Q: How does a small helical binder grip a protein surface that mixes aromatic rings with charged side chains? The target is an HTH luxR-type domain-containing protein from the Terrabacteria group.

Its sequence is: MGRSLSQREIEILRHVALGETSKEIAIALGIGERTVNWHIGKAFHKLGAGSRAEAVALAMEQGIVRRPHDSRTEP

The starting minibinder, 88 residues long, is: PETEEERLDRALELLDGLDNNPTLNEALDAIDAVMRVVFFTPGFFDRRRIRRAYDRVVELFERFRDEFSPEEREAITDLIADLKEQIQ

A: It has to cover the rings while giving the charges partners. Here the binder's helices 2 and 4 lie against a target helix carrying R34, W38, H39, K42 and H45. Every structure and every effect on binding described here comes from computation, not from experiment. Each design is built on, and compared with, the best so far, called the template.

Q: What does the replacement E71D do?

A: It is predicted to improve binding and enters the template. This helix 4 residue keeps its salt bridge to target R8, its hydrogen bond to H39 and its contact with T35, and now also touches target I31. The shorter acid probably fits more snugly.

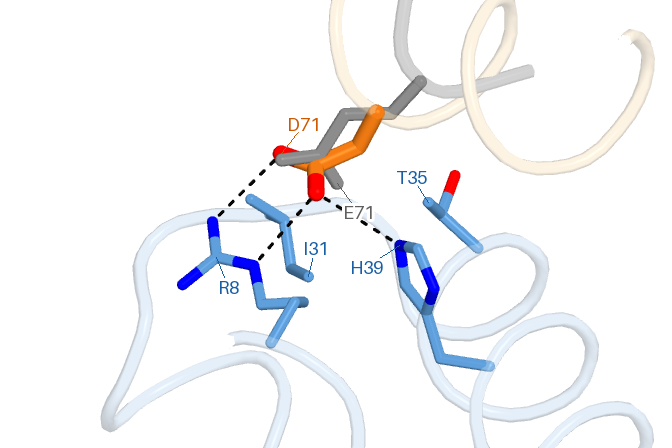
E71D beside target R8, I31, T35 and H39, with the old side chain gray, the new one orange and target residues blue. Dashes in these pictures mark polar contacts in a single prediction; the text goes by what most predictions agree on, which may be fewer bonds.

Q: And D82L, further along helix 4?

A: Predicted binding is stronger, so the leucine stays. Aspartate hydrogen-bonds to target H45, whereas leucine rests against it. A histidine ring offers both polar nitrogens and a flat face, and here nonpolar contact seems worth more.

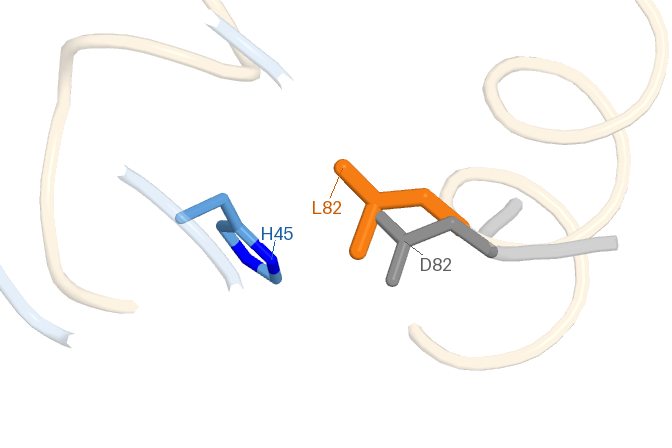
D82L next to target H45.

Q: What about L12I together with A75S?

A: The pair comes out ahead in the prediction and joins the template. Position 12, in helix 1, has no stable target contact either way. On helix 4, serine keeps alanine's contacts with target W38 and K42 and adds a hydrogen bond to K42, though binder E85 loses its salt bridge to target R3. The hydroxyl is a plausible cause, but neither replacement is isolated.

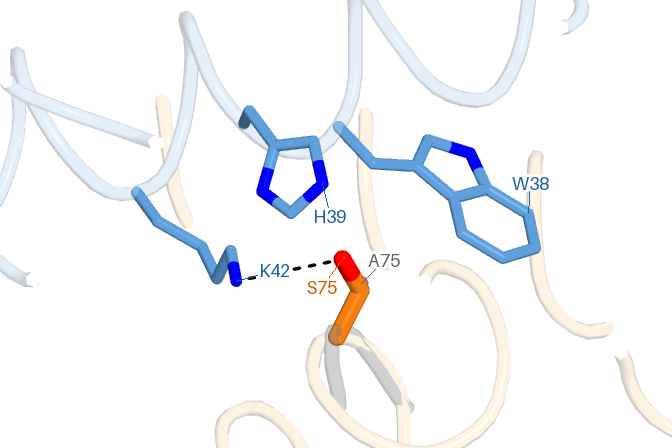
A75S among target W38, H39 and K42.

Q: How does a design with D32S, F40L, D71E and S75E fare?

A: The predicted effect is strongly negative, and the template stands. No reliable bound arrangement emerges, so the new contacts are unknown. All four original residues touch the target: D32 at R34 and W38, F40 at G41 and F44, D71 around R8 and H39, and S75 at W38 and K42. This design alone cannot apportion the blame.

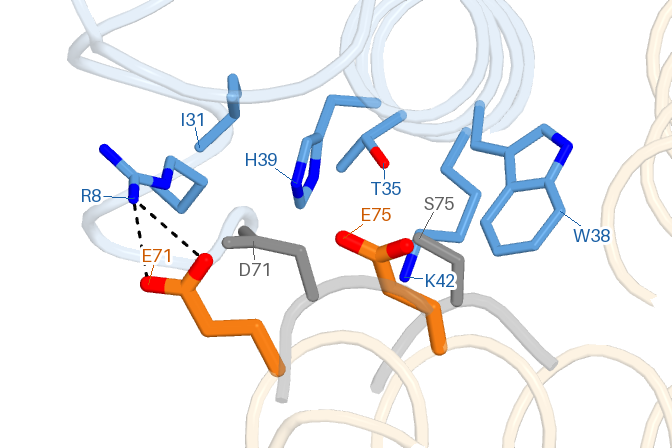
S75E and D71E with target R8, I31, T35, W38, H39 and K42.

Q: What happens with L28R on helix 2?

A: It is predicted to impair binding and is dropped. Leucine lies against target R34 and W38. Arginine gives up that packing and puts a positive charge near R34, which probably repels it.

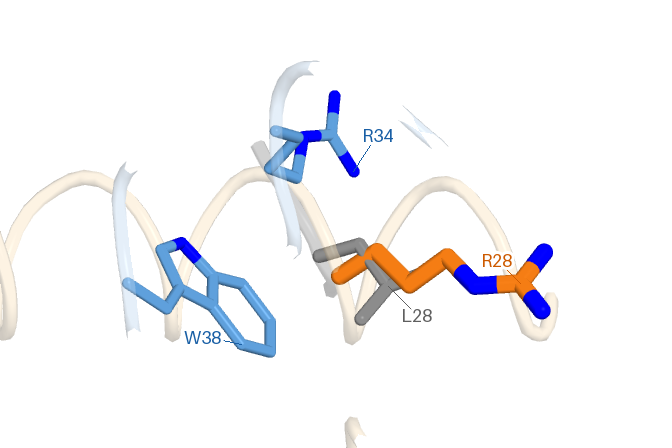
L28R near target R34 and W38.

Q: And F39L, on the same helix?

A: Predicted binding is about the same, so F39 remains. Both side chains cover target G41, K42 and H45. Glycine has no side chain and leaves room on a helix surface, which leucine apparently fills about as well as an aromatic ring.

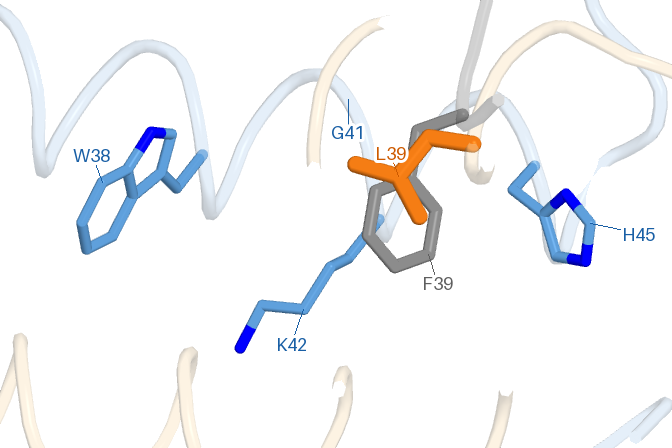
F39L with target W38, G41, K42 and H45.

Q: What does T3S do?

A: The prediction hardly moves, and the template is unchanged. Both small hydroxyl residues sit in the binder's opening loop without a lasting target contact.

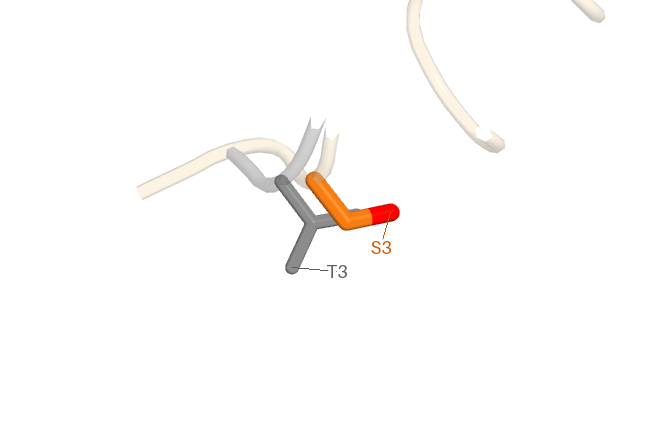
T3S, with no target residue close enough to draw.

Q: How about V38A?

A: It comes out level in the prediction and is not kept. This helix 2 valine only grazes target H45, so little seems to be lost when the smaller alanine falls short of it.

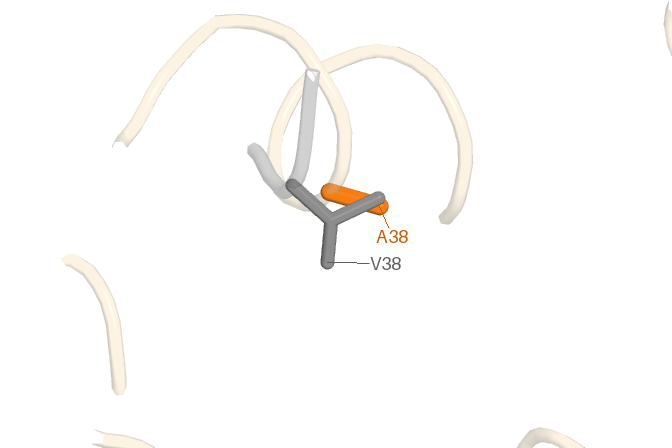
V38A, with no target residue within drawing range.

Q: What comes of combining P1S, A33P, P42Q and R48G?

A: The predicted effect is positive, and all four enter the template. Binder loop position 42 goes from no stable contact to resting on target G48, perhaps through glutamine's longer reach. Positions 1, 33 and 48, in the opening loop, helix 2 and helix 3, engage the target neither before nor after, and binder I31 loses contact with target W38. Proline and glycine can alter helices, so the credit cannot go to Q42 alone.

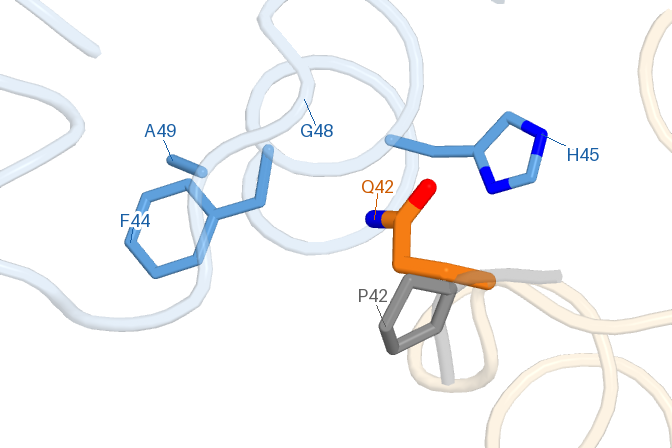
P42Q near target F44, H45, G48 and A49.

Q: What about N25E on helix 2?

A: Predicted binding is essentially unchanged, and N25 stays. Asparagine just brushes target R34, while glutamate forms a salt bridge with it. The cost of drawing charges away from water may cancel the attraction.

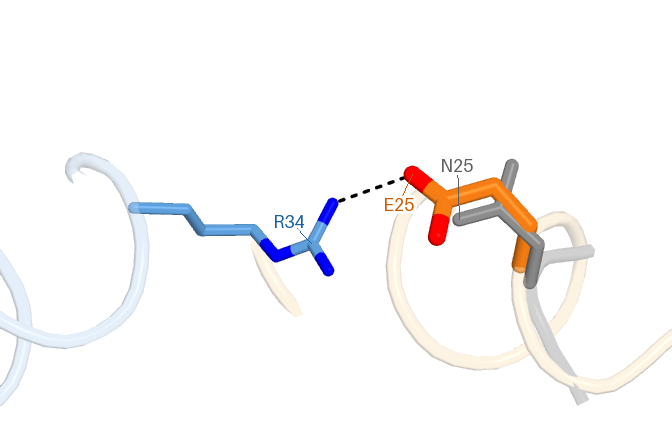
N25E beside target R34.

Q: And F39G?

A: This design comes out behind in the prediction and is set aside. Phenylalanine covers target G41, K42 and H45, but glycine only skims G41 and H45. Binder E72 also loses contact with target W38, while binder I31 regains it. Since leucine is tolerated, the position probably needs nonpolar bulk, and glycine may also loosen the helix.

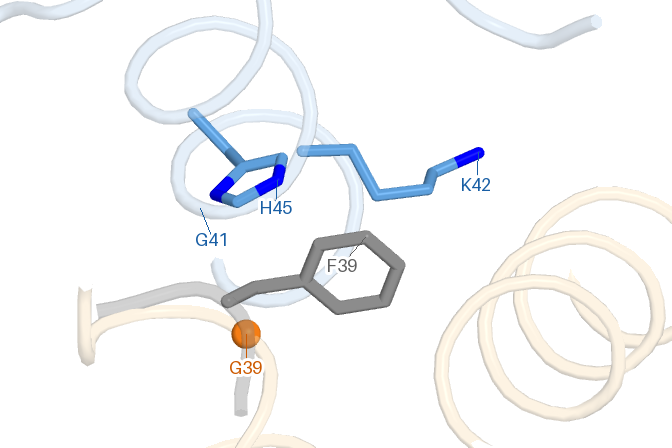
F39G opposite target G41, K42 and H45.

Q: What does S75Q do?

A: Predicted binding is much weaker, so serine stays. Glutamine still touches target W38 and hydrogen-bonds to K42, and it now reaches H39 and the backbone of T35. Yet binder D32 loses its packing against target W38, F39 against target H45, and D71 against target I31. The longer side chain seems to wedge the surfaces apart, gaining contacts at the expense of others.

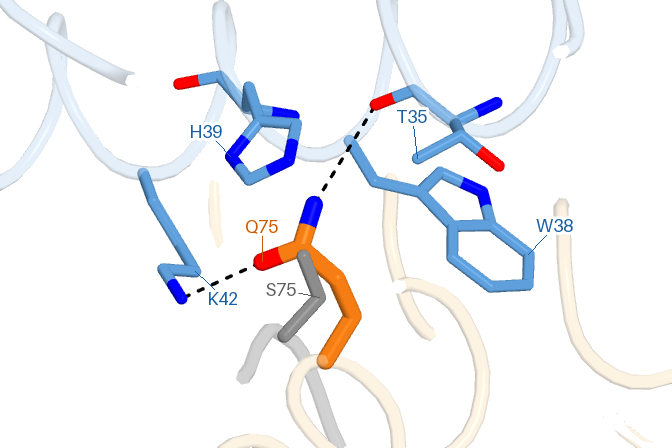
S75Q among target T35, W38, H39 and K42.

Q: How do E2M and E59A fare together?

A: Their predicted effect is neutral, and neither is kept. They remove acids from the opening loop and helix 3, at positions with no persistent target contact before or after.

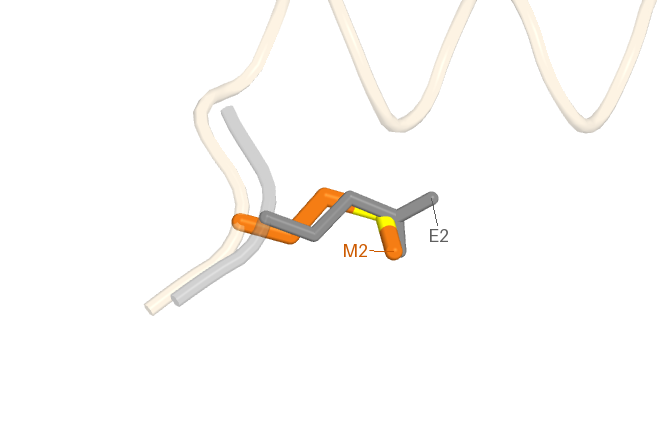
E2M, with no target residue near enough to show.

Q: What about Q42R in the binder's loop?

A: It leaves predicted binding about where it is, and glutamine remains. Arginine trades the contact with target G48 for glancing ones with G50 and E54, forming no salt bridge despite the latter's opposite charge.

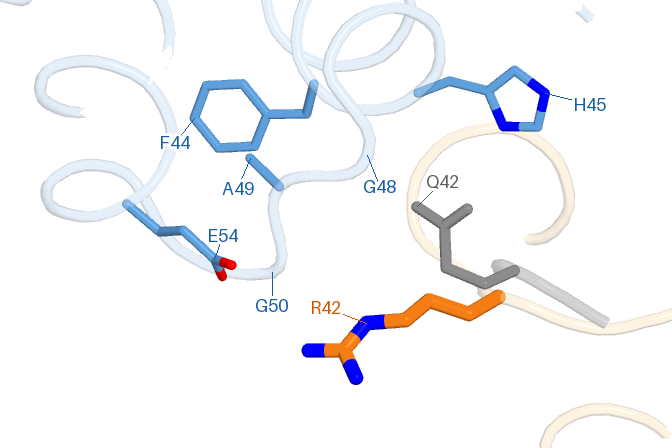
Q42R near target F44, H45, G48, A49, G50 and E54.

Q: And S75E by itself?

A: It is predicted to impair binding severely and is discarded. Serine fits against target W38 and K42, but with glutamate the binder has no dependable placement. An acid might look suited to that lysine, yet alanine and serine are accommodated while glutamine and glutamate are not, which suggests a size limit. This replacement could also be enough to explain the earlier design containing it.

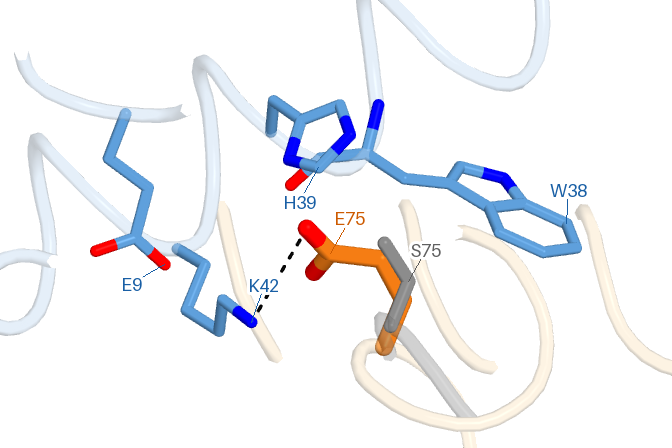
S75E with target E9, W38, H39 and K42.

Q: What happens with L82M?

A: The prediction is a near tie, so leucine stays. Methionine lies against target H45 just as leucine does, and binder I31 regains contact with target W38. Either nonpolar side chain appears to suit the histidine.

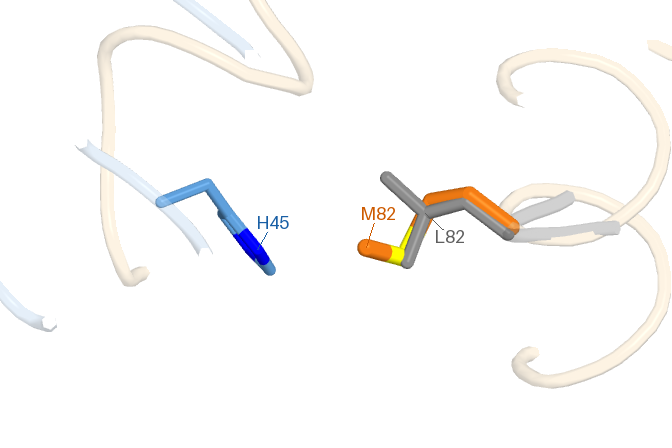
L82M next to target H45.

Q: How about E4P in helix 1?

A: Predicted binding barely changes, and the template keeps E4. Neither residue holds a target contact, and proline is often tolerated at the start of a helix.

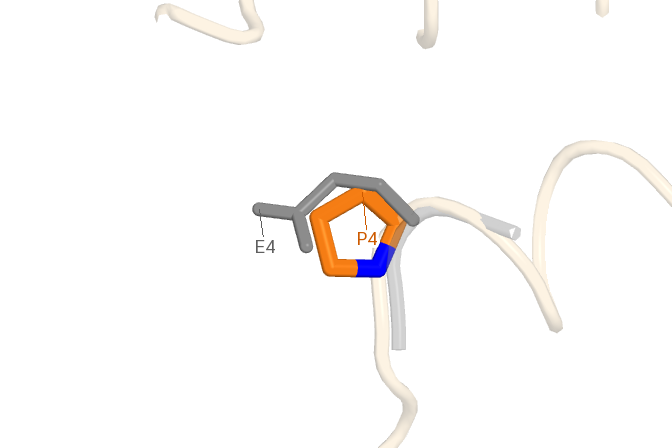
E4P, with no target residue close enough to appear.

Q: What does N25E do alongside D55A?

A: The pair falls far behind in the prediction and is rejected. E25 again turns a slight contact with target R34 into a salt bridge, while position 55, in helix 3, stays off the interface. Helix 2 changes its grip: D32 and M35 stop packing against target W38, D32 pairs with R34, F39 trades H45 for W38, and F40 reaches target G50. As N25E alone is neutral, D55A or the combination probably shifts the helix, though the contacts do not show how.

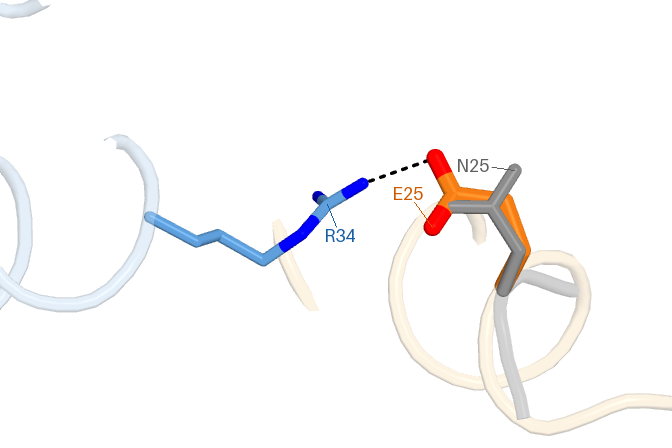
N25E near target R34, with the old binder laid onto the new pose.

Q: And N25E with F68M?

A: There is no appreciable predicted effect, and neither is adopted. The salt bridge to target R34 once more replaces asparagine's light touch without evident benefit, and loop position 68 has no stable target contact with either side chain.

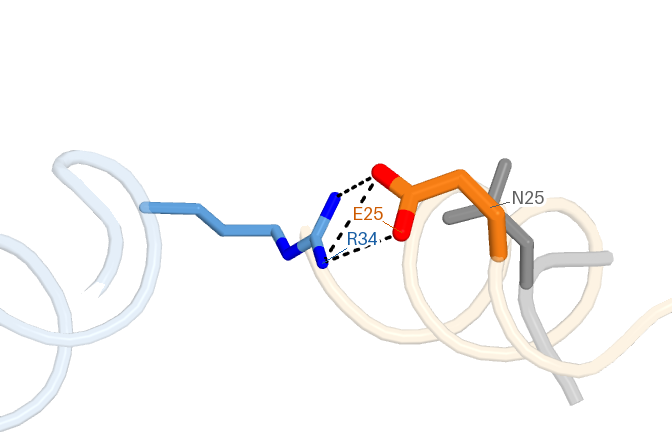
N25E facing target R34.

Q: Which design is best overall?

A: The template carrying P1S, L12I, A33P, P42Q, R48G, E71D, A75S and D82L. Its predicted binding is far stronger than the starting design's, and its interface is modelled with confidence.

Its sequence is: SETEEERLDRAIELLDGLDNNPTLNEALDAIDPVMRVVFFTQGFFDRGRIRRAYDRVVELFERFRDEFSPDERESITDLIALLKEQIQ

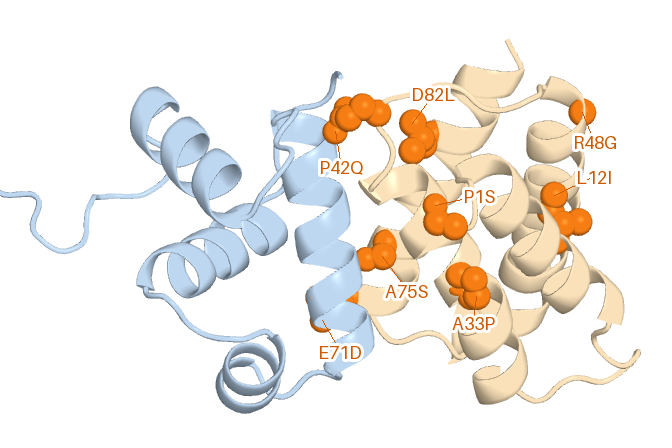
The whole final complex, with the target pale blue, the binder pale orange and side chains that differ from the start as orange spheres.

Q: What does this target want from a binder?

A: The predictions favor two helices enclosing target W38, using binder L28, D32 and M35 on one side and E72, S75 and I76 on the other. Nonpolar side chains cover the adjoining surface: phenylalanine or leucine at binder position 39 over target G41, K42 and H45, F40 against target F44, and leucine or methionine at 82 against H45.

Binder acids meet the target's positive charges, D29 pairing with R34, E74 and D78 with K42, and position 71 with R8, where aspartate is preferred to glutamate. Position 75 appears to need a small side chain, and serine there can also hydrogen-bond to target K42.

The predictions disfavor glutamine or glutamate at 75, arginine at 28 and glycine at 39. They also counsel care with replacements away from the interface, which may shift it, and show no gain from an extra salt bridge at 25 or from an added hydrogen bond that costs the surrounding packing.